# Minibinder variants against the methyltransferase RsmD

The target is 16S rRNA (guanine(966)-N(2))-methyltransferase RsmD from Selenomonadaceae.

Target sequence: MRIITGSARGTKLRAPKGTNTRPTADRIKESLFNILRAEVQGKTVLDVFAGSGSLGLEALSRGAENAVFVDKDADSIKIIGDNARHTHLADKADIRRGDAFTLLRKLSGENRLFDVIFCDPPYHFGLCQKLLNAVDGSILKGGGLFIAETGADEVLDASKTGFTLLREQTYGATTKINIYKYMAERISEGEIF

Starting binder sequence: PIVFRWSDLSPAARRRLRRARRESRGNLEYDAILAAYAAVRAGRLRGRLRVRVYEEDDDGFEVTYTSVVDLRRLSRRVRRALRELLAQ

Every structure here, and every verdict on whether binding rises, falls or holds, is computed rather than measured.

## Asp57 to Leu and Val68 to Leu

Q: With the starting binder as the template, what happens when Asp57 in its second strand and Val68 in its third both become Leu?

A: The modelled interface deteriorates sharply, so the template stays. Asp57 originally forms a salt bridge with target Arg27, while Val68 rests against target Leu165 and pairs its backbone with Leu166. The variant cannot be placed reliably. Lost charge or added bulk could be responsible.

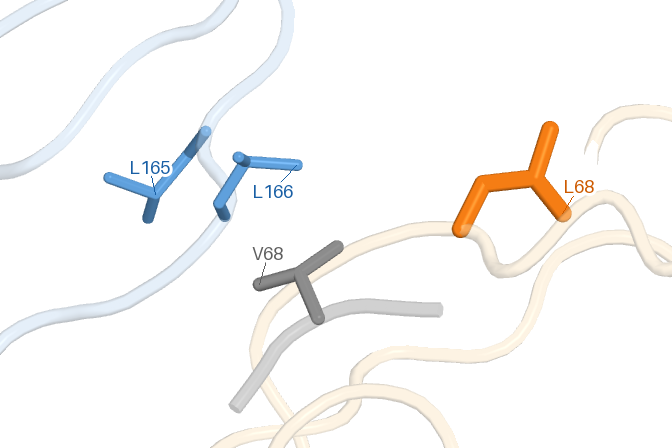
Val68 to Leu, overlaid on the template's pose, with the old side chain gray, the new one orange and target Leu165 and Leu166 blue. Throughout, dashed lines are the polar contacts of just the one model drawn; the text follows the consensus of the predictions, so the two can differ.

## Arg25 to Pro

Q: What does mutating the binder's loop residue Arg25 to Pro do?

A: It brings a large predicted gain, and this variant becomes the template. Arg25 only grazes target Ala38, whereas Pro25 sits against it and shares a backbone hydrogen bond with it. Binder Arg21 and Gly26 gain hydrogen bonds to target Arg37, and binder Asn27 gains one to target Ile35, although the Asp57 salt bridge disappears. Proline restricts backbone rotation and probably holds the loop in a shape that fits the target.

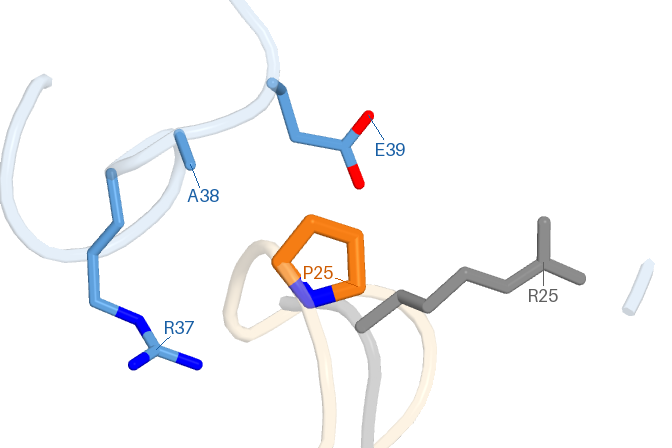
Arg25 to Pro beside target Arg37, Ala38 and Glu39.

## Arg50 to Glu and Tyr65 to Asn

Q: How does the binder fare with Arg50 to Glu in the second strand and Tyr65 to Asn in the third?

A: Predicted affinity is far lower, and no dependable pose emerges. In the template, Arg50 forms a salt bridge with target Glu168, and Tyr65 lies against target Arg167 and Gln169. Glu would bring like charges together and Asn would remove a broad ring, so either mutation could contribute.

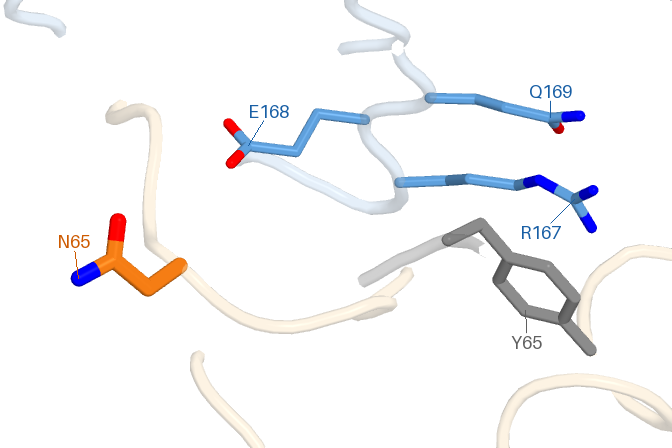
Tyr65 to Asn, overlaid on the template's pose, with target Arg167, Glu168 and Gln169.

## Gly26 to Ser and Asn27 to Gly

Q: What about Gly26 to Ser with Asn27 to Gly, where the binder's loop enters its second helix?

A: The modelled interface improves, and both mutations join the template. Position 26 trades a backbone hydrogen bond to target Arg37 for a hydrogen bond and packing with Glu39. Gly27 gives up asparagine's packing against target Ile35 and its bond to Arg37, but keeps the backbone bond to Ile35. Binder Leu28 now touches target Glu39, while contacts with target Ile192 and Phe193 vanish. A closer fit around Glu39 may explain the gain, though neither mutation can be credited alone.

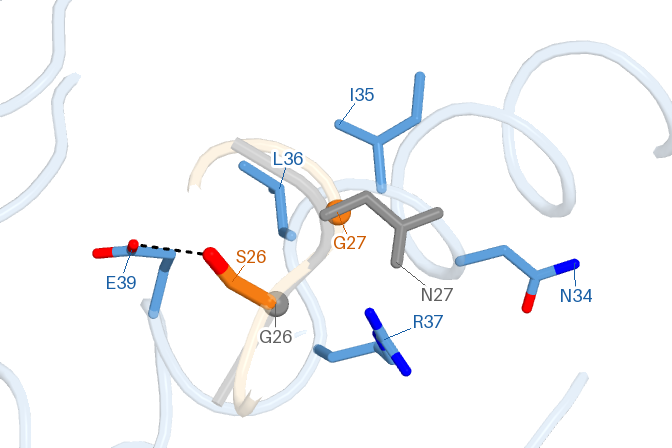
Gly26 to Ser and Asn27 to Gly near target Ile35, Arg37 and Glu39.

## Arg50 to Lys and Tyr65 to Leu

Q: What follows from Arg50 to Lys and Tyr65 to Leu in the binder's strands?

A: A large predicted loss follows, leaving the template unchanged. Lys keeps the charge that pairs with target Glu168, and Leu could in principle lie against target Arg167 and Gln169, yet the variant has no trustworthy placement. Arginine's reach, tyrosine's flat ring or both may matter.

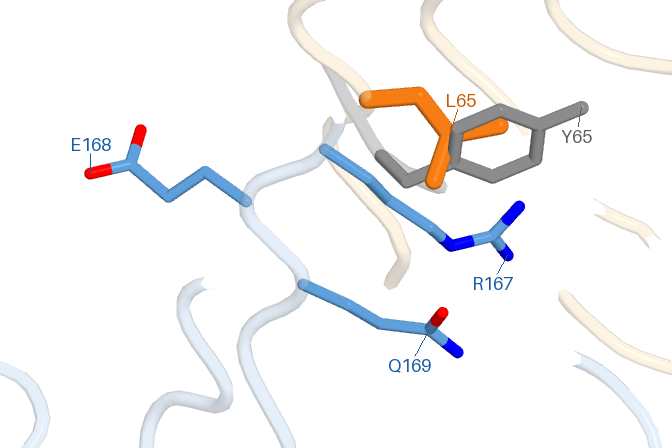
Tyr65 to Leu with target Arg167, Glu168 and Gln169.

## Leu28 to Trp

Q: How does Leu28 to Trp, in the binder's second helix, affect the interface?

A: The modelled interface deteriorates severely. Leu28 nestles among target Ile35, Glu39, Leu145, Leu166 and Ile179, a mostly hydrophobic pocket. With Trp the binder's position is uncertain, plausibly because the double ring is too large for that space.

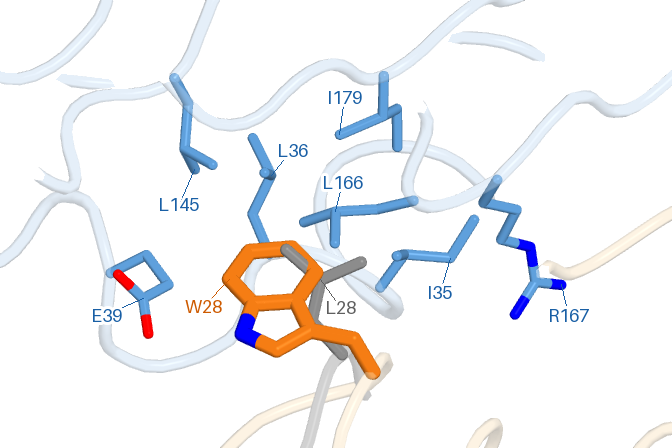
Leu28 to Trp among target Ile35, Glu39, Leu145, Leu166 and Ile179.

## Thr66 to Arg

Q: What is the effect of Thr66 to Arg in the binder's third strand?

A: Predicted affinity is much lower. Arg66 keeps threonine's backbone hydrogen bond with target Glu168 and adds a salt bridge to it. However, binder Arg50 loses its own bridge to Glu168, and binder Arg48 loses a hydrogen bond to target Thr164. The new arginine seems to compete for an acid that already has a partner.

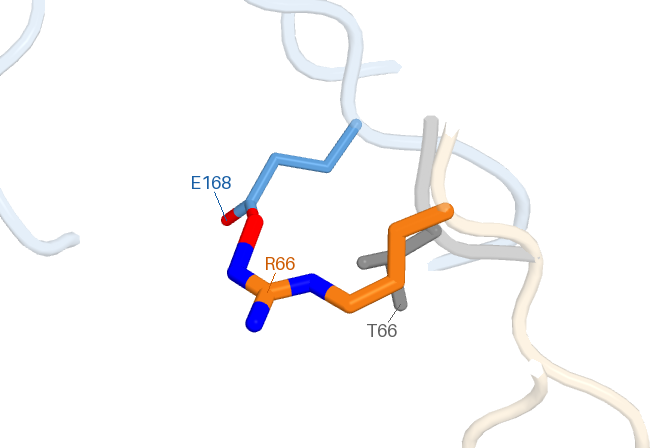
Thr66 to Arg beside target Glu168.

## Val68 to Glu

Q: Further along that strand, what does Val68 to Glu do?

A: It gives a predicted loss. Glu68 still lies against target Leu165, but its backbone hydrogen bond moves from Leu166 to Leu165, and binder Leu28 loses touch with target Glu39. A charged side chain probably suits this hydrophobic neighbour, and the strand pairing, less well than valine.

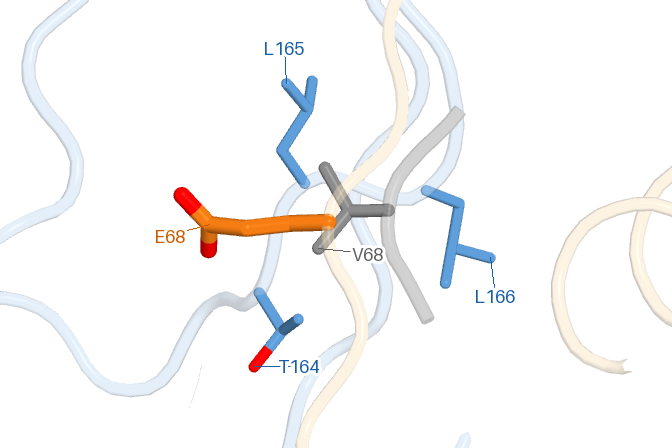
Val68 to Glu with target Thr164, Leu165 and Leu166.

## Gly27 to Ser and Arg73 to Lys

Q: What comes of pairing Gly27 to Ser in the second helix with Arg73 to Lys in a binder loop?

A: The predicted loss is large. Ser27 retains the backbone bond to target Ile35 and adds packing there, but binder Leu28 loses contact with target Glu39 and Leu166. Position 73 merely shifts from brushing target Met183 to brushing Phe193. A side chain at 27 may nudge Leu28 out of place, although this variant does not separate the mutations.

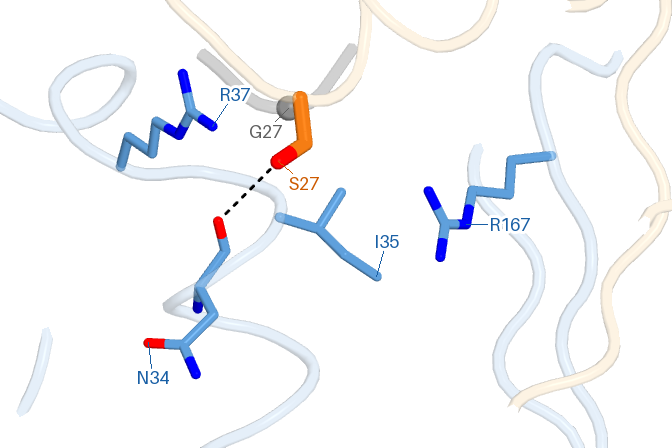
Gly27 to Ser near target Asn34, Ile35, Arg37 and Arg167.

## Ser26 to Trp

Q: How does the binder respond to Ser26 to Trp in the loop before its second helix?

A: Its modelled interface deteriorates greatly. Trp26 lies against target Ala38 and Glu39 but lacks serine's hydrogen bond to Glu39. Binder Leu28 also parts from Glu39, and binder Arg48 loses its bond to target Thr164. New contacts with target Ser188, Ile192 and Phe193 apparently do not compensate, suggesting that a small hydrogen-bonding residue fits better here.

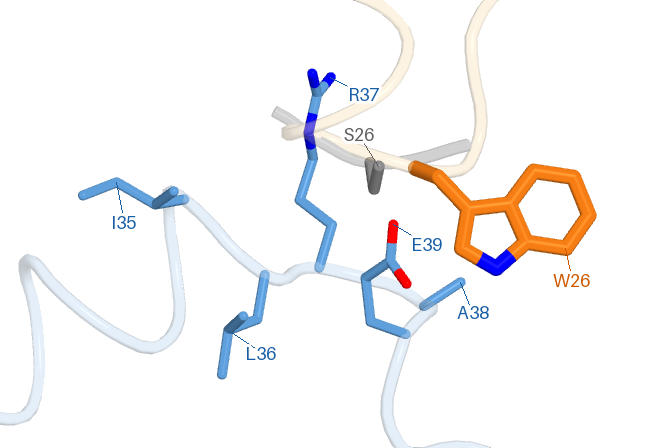
Ser26 to Trp beside target Arg37, Ala38 and Glu39.

## Pro1 to Met and Arg73 to Glu

Q: What happens with Pro1 to Met at the binder's amino terminus and Arg73 to Glu in a loop?

A: Predicted affinity is higher, and this variant is the new template. Neither Pro nor Met at position 1 holds a steady contact with the target, and Glu73, like Arg73, only skims target Met183. The contacts do not explain the gain.

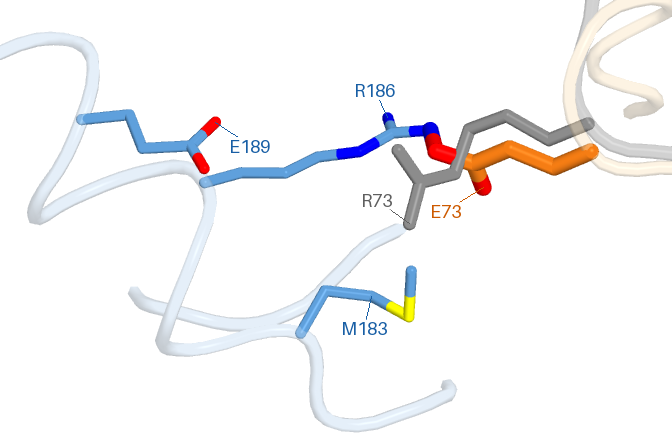
Arg73 to Glu with target Met183, Arg186 and Glu189.

## Pro25 to Glu and Arg48 to Asn

Q: How do Pro25 to Glu in the binder's loop and Arg48 to Asn in its second strand fare together?

A: The modelled interface deteriorates, and the template is kept. Glu25 lacks proline's backbone bond to target Ala38 and only brushes Arg37 and Ala38. Asn48 gives up a faint contact with target Thr164. A looser loop would be consistent with the earlier gain from proline, though Asn48 may contribute.

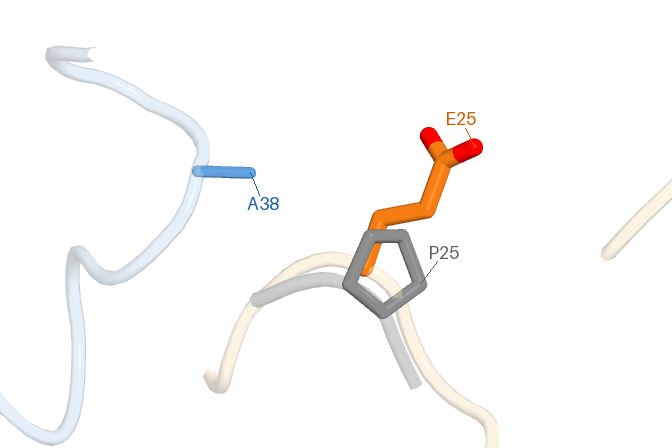
Pro25 to Glu beside target Ala38.

## Asp31 to Glu

Q: What does Asp31 to Glu do in the binder's second helix?

A: It causes a large predicted loss. Both acids lie against target Arg167 and form a salt bridge with it, but with Glu31, binder Leu28 no longer reaches target Leu166. The extra methylene may shift the helix, although so small a contact change hardly explains the size of the loss.

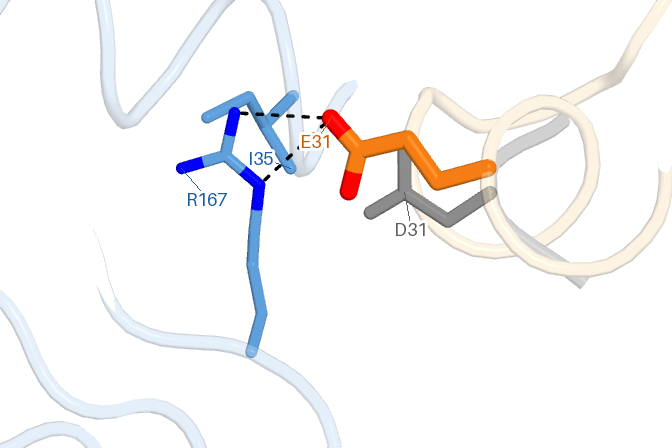
Asp31 to Glu with target Ile35 and Arg167.

## Asp31 to Glu and Tyr65 to Phe

Q: What if Asp31 to Glu comes with Tyr65 to Phe in the third strand?

A: Predicted affinity is far lower than the template's, with no reliable pose. Asp31 and Tyr65 both contact target Arg167, so this variant alters two partners of one residue. Because Glu31 alone gives a large loss, the cost of removing tyrosine's hydroxyl remains unknown.

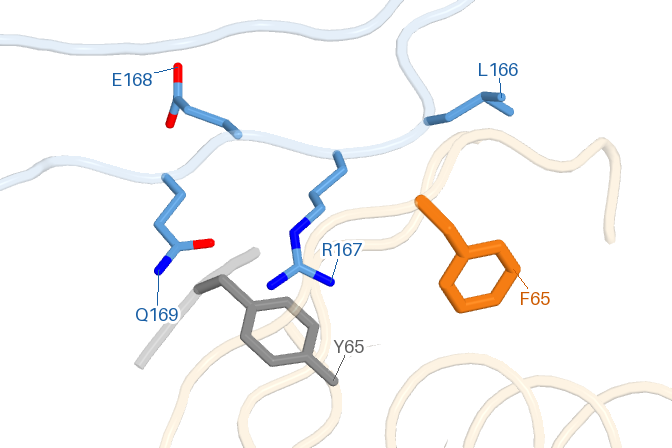
Tyr65 to Phe, overlaid on the template's pose, with target Leu166, Arg167, Glu168 and Gln169.

## Asp31 to Phe and Arg48 to Met

Q: What results from Asp31 to Phe in the second helix and Arg48 to Met in the second strand?

A: The modelled interface deteriorates sharply. Phe31 presses against target Ile35 and Arg167, and Met48 makes fuller contact with target Thr164 than Arg48 does. The salt bridge to Arg167 is gone, however, and nonpolar packing is probably a poor substitute.

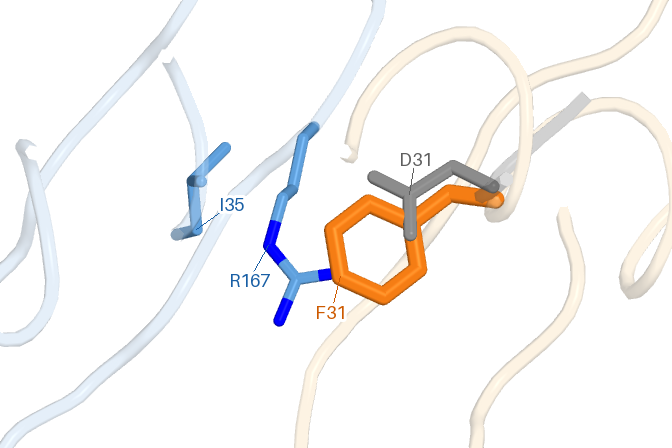
Asp31 to Phe with target Ile35 and Arg167.

## Gly27 to Ile

Q: How does Gly27 to Ile in the binder's second helix turn out?

A: Predicted affinity drops steeply. Ile27 preserves the backbone bond to target Ile35 and adds packing against Ile35 and Arg37. Meanwhile, binder Leu28 leaves target Glu39 and touches Arg167. As in the Ser27 variant, a side chain here appears to disturb the neighbouring leucine.

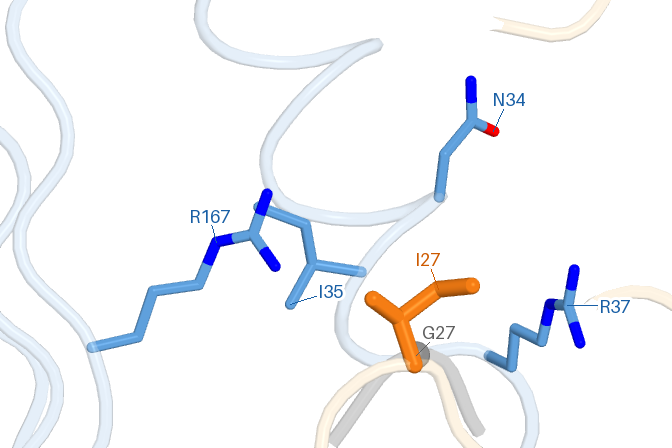
Gly27 to Ile near target Asn34, Ile35, Arg37 and Arg167.

## Tyr65 to Leu and Glu73 to Ser

Q: What is the effect of Tyr65 to Leu in the third strand with Glu73 to Ser in a binder loop?

A: The outcome is a large predicted loss, and the variant cannot be positioned with confidence. Glu73 scarcely reaches target Met183, whereas Tyr65 rests on target Arg167 and Gln169. Losing the ring is the likelier cause, though it is not tested alone.

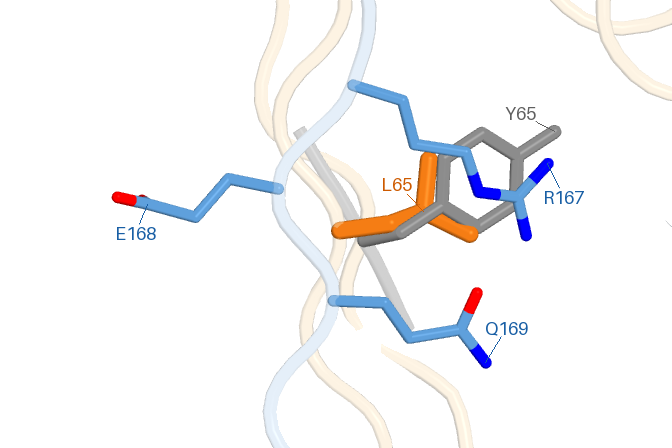
Tyr65 to Leu beside target Arg167, Glu168 and Gln169.

## What this target wants from a binder

The best-ranked variant carries Pro1 to Met, Arg25 to Pro, Gly26 to Ser, Asn27 to Gly and Arg73 to Glu. Its interface is modelled with confidence, and its predicted affinity is far higher than the starting binder's.

Final sequence: MIVFRWSDLSPAARRRLRRARRESPSGLEYDAILAAYAAVRAGRLRGRLRVRVYEEDDDGFEVTYTSVVDLRELSRRVRRALRELLAQ

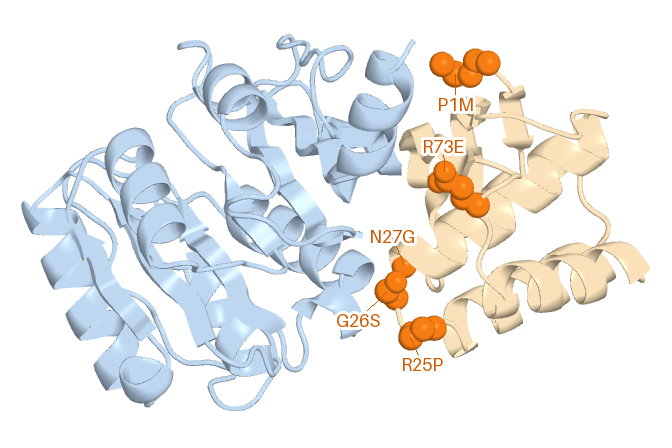
The whole final complex, with the target pale blue, the binder pale orange and side chains that differ from the start as orange spheres.

Along target Ile35 to Glu39, the predictions favor a closely fitting backbone. Binder Arg21 and Ser24 make backbone hydrogen bonds to target Arg37. Next come a rigid Pro25 bonded to target Ala38, a small polar Ser26 bonded to target Glu39, and Gly27 bonded to target Ile35. Binder Leu28 supplies a medium-sized aliphatic side chain for the hydrophobic pocket, and the short acid Asp31 pairs with target Arg167.

Along target Leu165 to Gln169, they favor strand pairing through binder Thr66 and Val68, both beta-branched, with Tyr65 lying against target Arg167 and Gln169. Every variant lacking that tyrosine shows a large predicted loss, though each carries a second mutation. Binder Met1 and Glu73 are favored as a pair, without a clear structural reason.

The predictions disfavor a side chain at binder position 27, bulky rings at 26 or 28, a longer or nonpolar residue at 31, a competing arginine at 66 and an acid at 68. Added contacts often accompany a predicted loss when Leu28 shifts or an existing polar bond breaks.